User: The target is a WGR domain-containing protein from Asticcacaulis.

Target sequence: MLTSPPLFTGEVDASLAKQTEGARMWYRVMLKGENFVMKLSGKQTVHGFYTTRYVEATSEDDAEMKAVELIREDNYLRERVRNPKSDPPMIYLEEIEVLSSHSGEAGSGYSFYSDDD

Starting nanobody, numbered sequentially along the chain: QVQLVESGGGLVQAGGSLRLSCAASGRTSSIKSYGWFRQAPGKEREFVAAIYGRGGKTYYADSVKGRFTISRDNAKNTVYLQMNSLKPEDTAVYYCAANDYLKFWIGSEGDYAYWGQGTQVTVSS

Structure prediction before any mutation:
Amino acid sequence: MLTSPPLFTGEVDASLAKQTEGARMWYRVMLKGENFVMKLSGKQTVHGFYTTRYVEATSEDDAEMKAVELIREDNYLRERVRNPKSDPPMIYLEEIEVLSSHSGEAGSGYSFYSDDD
Amino acid sequence: QVQLVESGGGLVQAGGSLRLSCAASGRTSSIKSYGWFRQAPGKEREFVAAIYGRGGKTYYADSVKGRFTISRDNAKNTVYLQMNSLKPEDTAVYYCAANDYLKFWIGSEGDYAYWGQGTQVTVSS
Repeated sequence: MLTSPPLFTGEVDASLAKQTEGARMWYRVMLKGENFVMKLSGKQTVHGFYTTRYVEATSEDDAEMKAVELIREDNYLRERVRNPKSDPPMIYLEEIEVLSSHSGEAGSGYSFYSDDD
Repeated sequence: QVQLVESGGGLVQAGGSLRLSCAASGRTSSIKSYGWFRQAPGKEREFVAAIYGRGGKTYYADSVKGRFTISRDNAKNTVYLQMNSLKPEDTAVYYCAANDYLKFWIGSEGDYAYWGQGTQVTVSS
């Protein structure tokens, strides 16, 4: 049975929060891709995207890293990205949230957009 | 912004070891990744190693895998390249590089926004 710590343990709670910085937790990580030159449906144009991944990690830095690795390993993108070496596609952390529970998959898919056109 | 200063280069005999350091200053809390590159005379600058995140996922060029180790000390804002079993082919100017965002690729010069001035490593036979 889980119980919330009482308010009177706030000092201990702050100490425990620092100790749990290395604890394994679920994170929702929303990433933004920019400057992805992609050949889609026979056309090669510049795209951005938003994507959300759910990862189990020991910190926000660890979670961001794991989410980005899922994107890097995604064969859909690897097969379609056409950027020259001098003009690489970029990934930014847009949102990150520690979750109290997670019952879904790790996430997949992308919400693509192109610069006006 | 971010400034990078390499140190630890020098002359070493083949089979020897060197440890390079790269001290970062400025807005270092924003740094997401570090890389080491090298350039031999008459050649293009090539990727050596990269380290990403506080937990330190690492990547290596095939030519150095098993001999070189990249690591970081977050408290000192410093990244290291431990180079073992050095060969004359490792002779080059070594550059530290950094980025304050993550990229889809890791091993390209264009993947890094900040660069040091380099440190010379010479491996004699």

Expert: All structures and binding outcomes here are computational predictions, and none has been measured.

User: The binder's Y59, in CDR2, only grazes the target's E69 and R72. Is predicted binding tighter or looser after Y59->K?

Expert: Looser, so the starting design remains the incumbent. The model cannot place this variant with confidence. Lysine could pair with E69, but it also brings a positive charge near R72 and removes a ring, and either may be unfavorable.

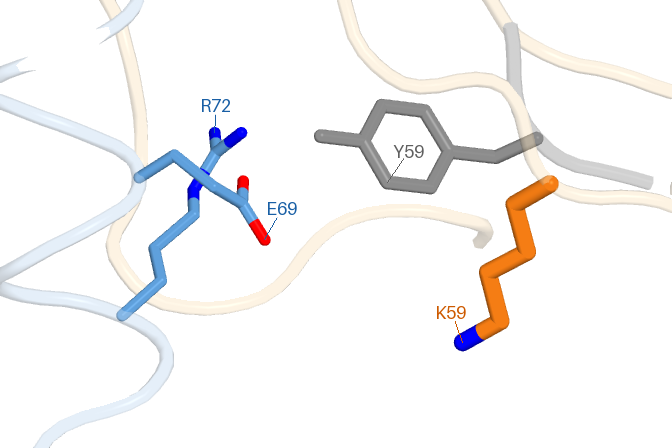
Y59->K beside the target's E69 and R72, with the old side chain gray, the new one orange and target residues blue. The close-ups each come from a single predicted structure, whose polar contacts are dashed; the text counts only contacts that most of the models share.

User: In CDR3, W105 rests against the target's V81, N83, P88 and P89. Does W105->I leave the target bound more firmly in the model?

Expert: No, less firmly, and no reliable pose emerges. Prolines pair well with flat aromatic rings, so a short, branched isoleucine probably covers this target loop poorly.

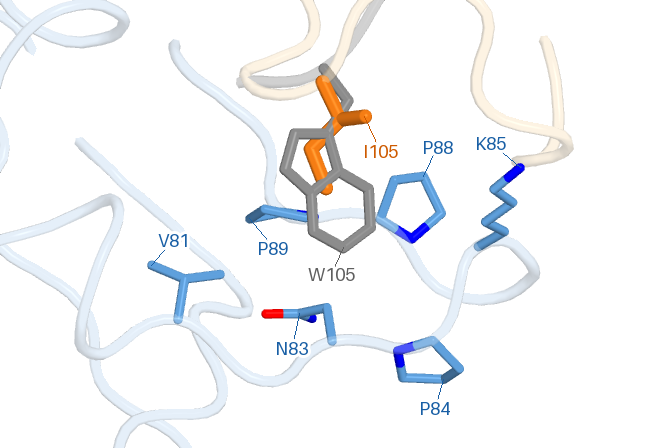
W105->I with the target's V81, N83, P84, K85, P88 and P89.

User: R54, in CDR2, lies against the target's D61. Is the R54->L variant predicted to bind less well than the incumbent?

Expert: No, about as well, and the incumbent stays. The pose shifts, with leucine still touching D61 and adding a backbone hydrogen bond to it. Arginine's charge appears dispensable here.

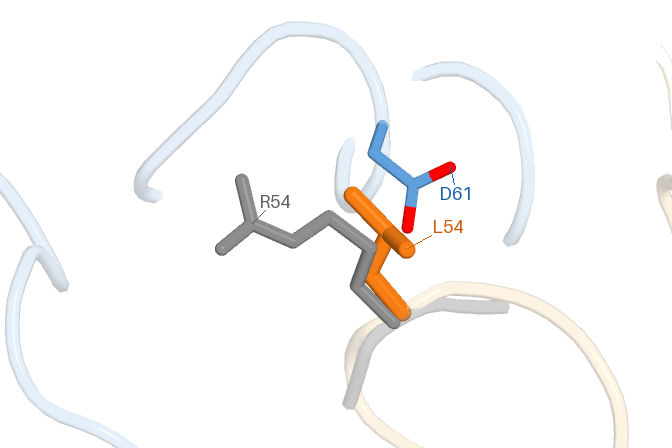
R54->L near the target's D61, with the old binder laid onto the new pose.

User: F104, in CDR3, sits among the target's F36, I71, R72, L77, R78, V81, P89 and I91, and its backbone hydrogen-bonds to that of P89. Is F104->M a predicted improvement or a regression?

Expert: A regression, with no dependable placement of the binder. Those residues form a largely hydrophobic pocket. Methionine is hydrophobic too, but its flexible chain probably fills the space less well than a rigid ring.

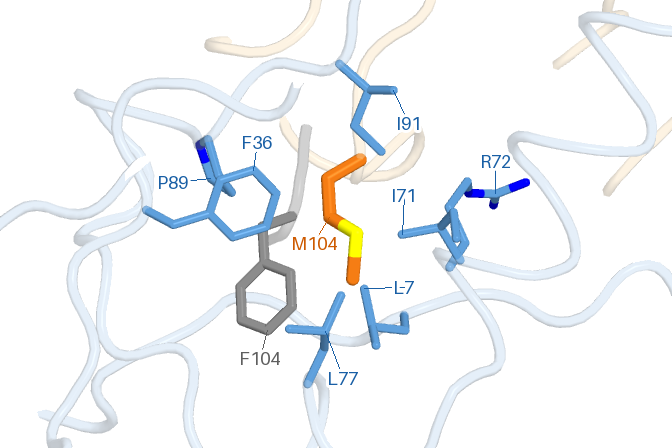
F104->M with the target's L7, F36, I71, R72, L77, P89 and I91.

User: With F104 back in that pocket, does F104->G make the nanobody bind less or more avidly in the prediction?

Expert: Less avidly, and the pose is again uncertain. Glycine can still make backbone hydrogen bonds, but it would leave the pocket empty and the loop floppier.

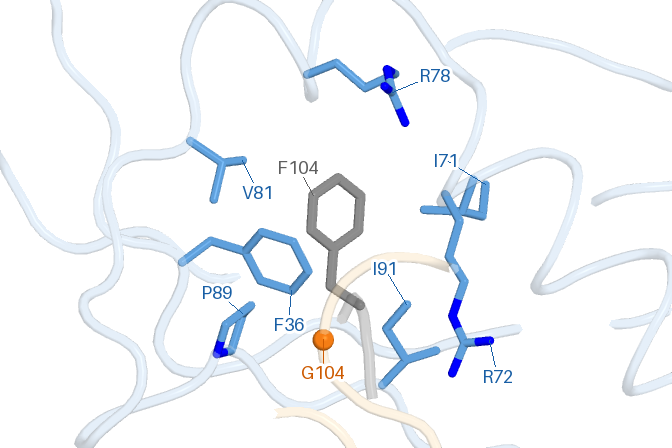
F104->G with the target's F36, I71, R72, R78, V81, P89 and I91.

User: A113, in CDR3, has no consistent contact with the target. Is A113->D expected to improve binding, or is it a liability?

Expert: It improves predicted binding by a wide margin, and this design becomes the incumbent. The pose shifts, yet D113 makes no consistent contact either, so the contacts do not explain the gain. An indirect effect on the shape of CDR3 is one possibility.

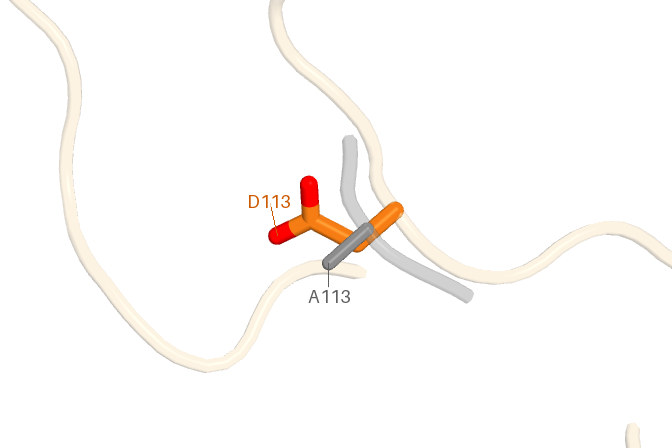
A113->D, with no target residue close enough to be drawn.

User: The binder's K103 now lies against the target's P88 and M90, with a backbone hydrogen bond to R72. Tighter or looser computed binding after K103->L?

Expert: Much looser. Leucine keeps the bond to R72 but leaves P88 and M90. The binder's F104 loses its backbone bond to P89, and K57 moves off E69. New contacts, from R54 to D61, Y59 to R72 and L102 to I91, do not compensate. Lysine's reach or charge may help seat the loop.

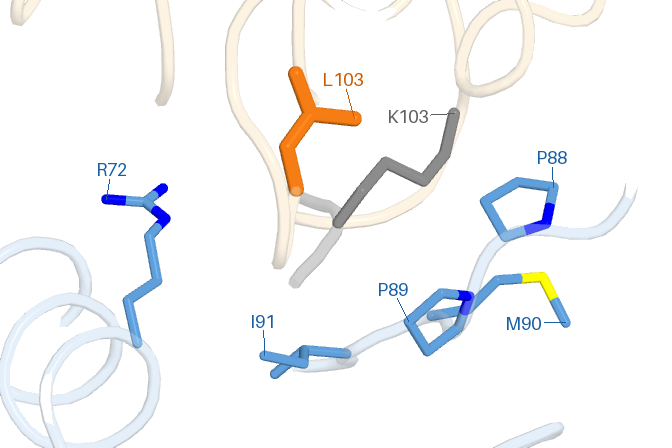
K103->L with the target's R72, P88, P89, M90 and I91.

User: F104 still fills its pocket, now with backbone bonds to both R72 and P89. Does the model have F104->Y holding the target more firmly than the incumbent does?

Expert: No, far less firmly, and it settles on no trustworthy pose. Tyrosine adds only a hydroxyl, but that group needs room and a polar partner, which this pocket may not offer.

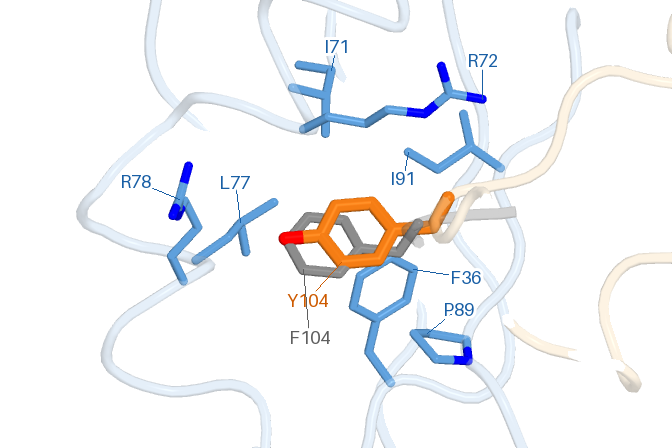
F104->Y with the target's F36, I71, R72, L77, R78, P89 and I91.

User: In the incumbent, W105 covers the target's V81, N83, K85, P88 and P89. Is the W105->F variant expected to bind less well?

Expert: No, about equally well, so tryptophan stays. In a shifted pose, phenylalanine touches the target's S4, V81 and P89. The binder's Y52 gains contact with V68 and Y59 bonds to R72, while K103 leaves P88 and F104 loses its backbone bond to P89. A smaller ring seems sufficient.

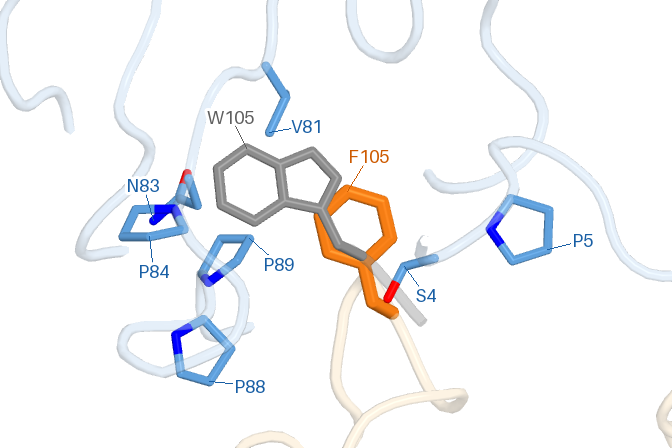
W105->F with the target's S4, P5, V81, N83, P84, P88 and P89.

User: Starting from the same tryptophan on that target loop, is W105->Y an improvement or a regression in modelled binding?

Expert: Neither; it performs on par and is not kept. Tyrosine lies on P88 and P89. The binder's Y52, R54 and Y59 pick up V68, D61 and R72 respectively, while K103 loses R72 and P88, and F104 loses R78. The position seems to favor aromatic rings generally, although isoleucine was tested before A113->D.

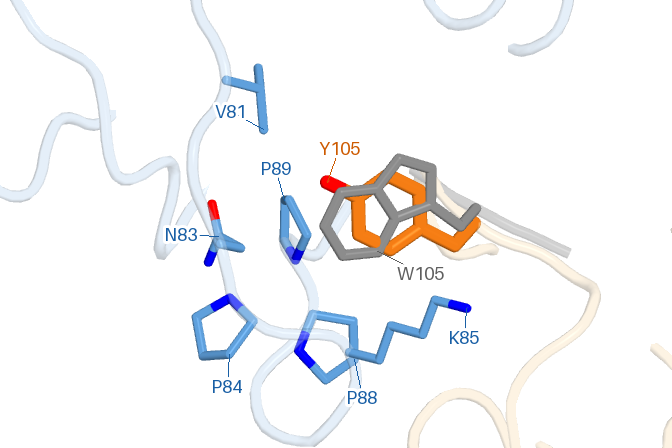
W105->Y with the target's V81, N83, P84, K85, P88 and P89.

User: Returning to F104, with its hydrophobic pocket and backbone bonds, is the F104->L variant predicted to bind less or more avidly?

Expert: Far less avidly. Leucine keeps both backbone bonds and much of the pocket, and the binder's Y59 gains a hydrogen bond to R72, but contact with the target's L77 and R78 disappears. Together with methionine, glycine and tyrosine, this suggests a pocket closely matched to phenylalanine.

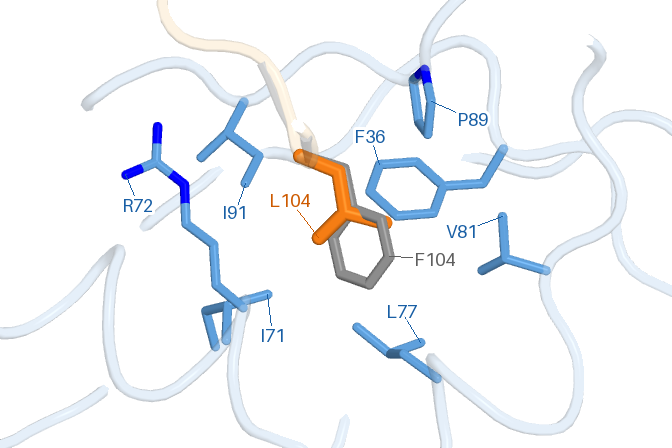
F104->L with the target's F36, I71, R72, L77, V81, P89 and I91.

User: L102, in CDR3, leans on E64, M65 and V68 of a target helix and pairs its backbone with I91. Does L102->W improve predicted binding, or is it a liability?

Expert: It improves binding in the model, making this design the incumbent. Tryptophan retains those contacts, adds a hydrogen bond to E64 and presses against I91. Its broad ring probably spans helix and strand better, while its ring NH suits the acidic E64.

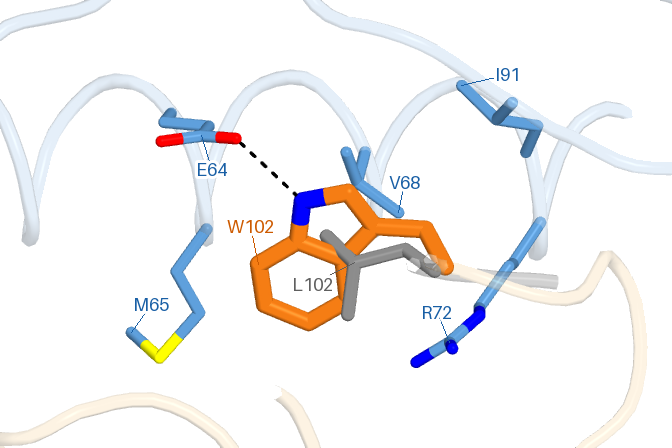
L102->W with the target's E64, M65, V68, R72 and I91.

User: With W102 bonded to E64 and touching M65, V68 and I91, is computed binding tighter or looser after W102->G?

Expert: Much looser, with no convincing pose. Glycine gives up all the side-chain packing and may loosen the backbone pairing with I91. The order of tryptophan, leucine, then glycine suggests that this site rewards bulk.

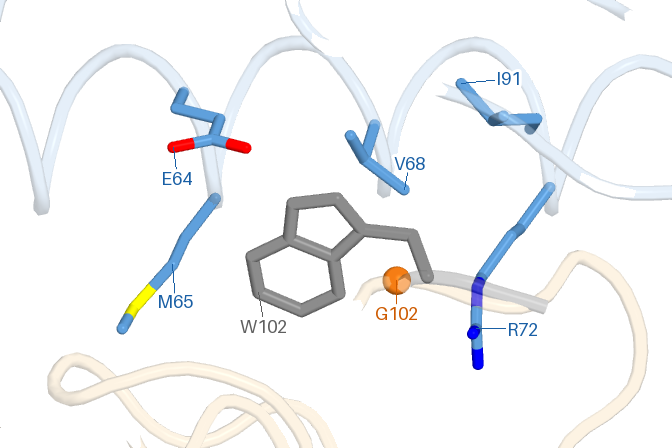
W102->G with the target's E64, M65, V68, R72 and I91.

User: In this incumbent, K103 touches only the target's M90. Does K103->M leave the target bound more firmly in the prediction?

Expert: No, much less firmly. Methionine makes a backbone hydrogen bond to R72 but loses M90. The binder's I106 meets R72 and D111 meets P88, while F104 again loses its bond to P89. That bond also disappears with W105->F at no clear cost, so it is unlikely to be the whole reason. Both uncharged replacements fare badly, hinting that lysine's charge matters, though no salt bridge accounts for it.

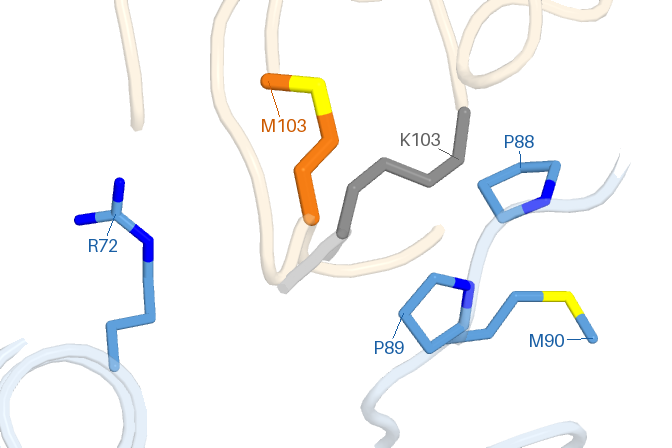
K103->M with the target's R72, P88, P89 and M90.

User: Y52, in CDR2, now rests against the target's E69 and R72. Is the Y52->D variant predicted to bind less well than the incumbent?

Expert: No, it binds better in the model and becomes the incumbent. Aspartate forms a salt bridge with R72. It also sits near the like-charged E69, but the attraction apparently outweighs that repulsion.

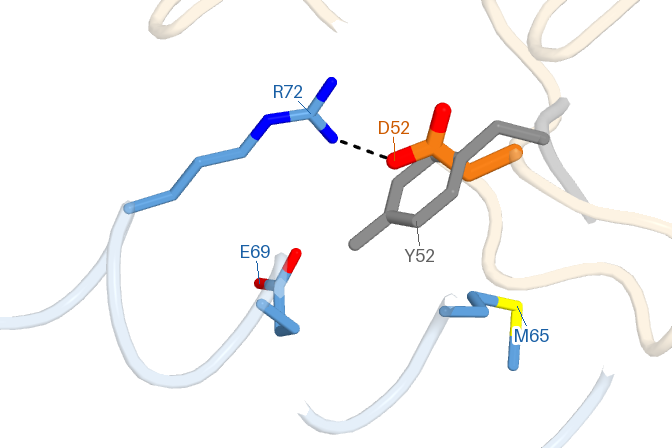
Y52->D with the target's M65, E69 and R72.

User: The binder's Y59 now hydrogen-bonds to the target's E69. Is Y59->H an improvement or a regression in predicted binding?

Expert: Neither; it comes out about level, and tyrosine stays. Histidine only brushes E69 and R72, so the hydrogen bond seems to contribute little. A polar ring is tolerated where lysine, in the starting design, is not.

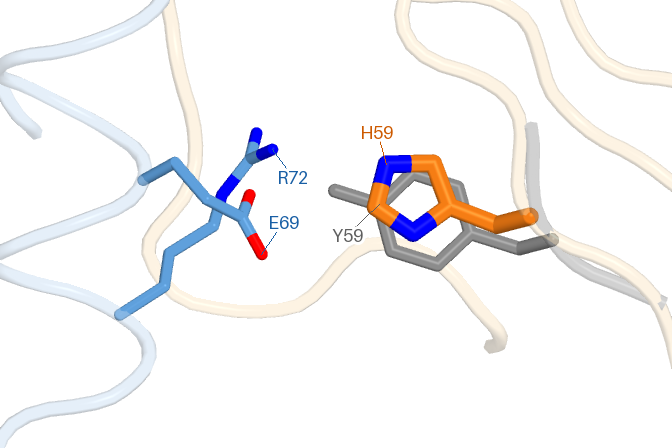
Y59->H with the target's E69 and R72.

User: Which design is best overall?

Expert: The one combining A113->D, L102->W and Y52->D. It has a confidently modelled interface and is predicted to bind far better than the start.

Its sequence: QVQLVESGGGLVQAGGSLRLSCAASGRTSSIKSYGWFRQAPGKEREFVAAIDGRGGKTYYADSVKGRFTISRDNAKNTVYLQMNSLKPEDTAVYYCAANDYWKFWIGSEGDYDYWGQGTQVTVSS

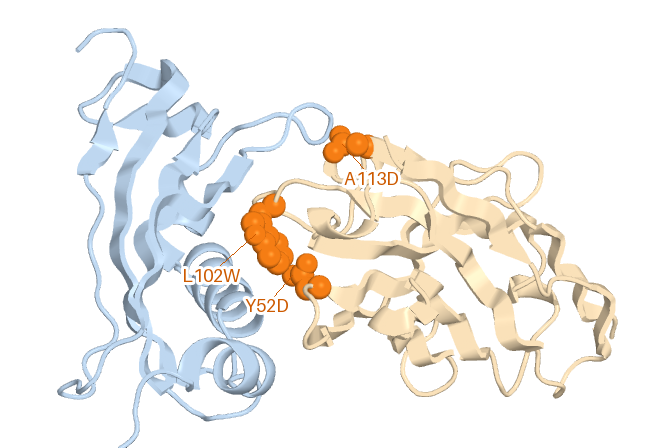
The whole final complex, with the target pale blue, the binder pale orange and side chains that differ from the start as orange spheres.

User: What does this target want from a binder?

Expert: The predictions favor an interface carried by CDR3 positions 102 to 105. They favor tryptophan at 102, against the target's E64, M65, V68 and I91; lysine at 103, beside P88 and M90; phenylalanine at 104, in the pocket around F36, I71 and L77; and an aromatic ring at 105, by the proline-rich loop. Aspartate is favored at 52, opposite the target's R72, and at 113, where its benefit is unexplained. Positions 54 and 59 look more forgiving, accepting leucine and histidine respectively.

The predictions argue against glycine at 102, leucine or methionine at 103, isoleucine at 105 and lysine at 59. At 104, every substitution tried weakens predicted binding, even one as conservative as tyrosine.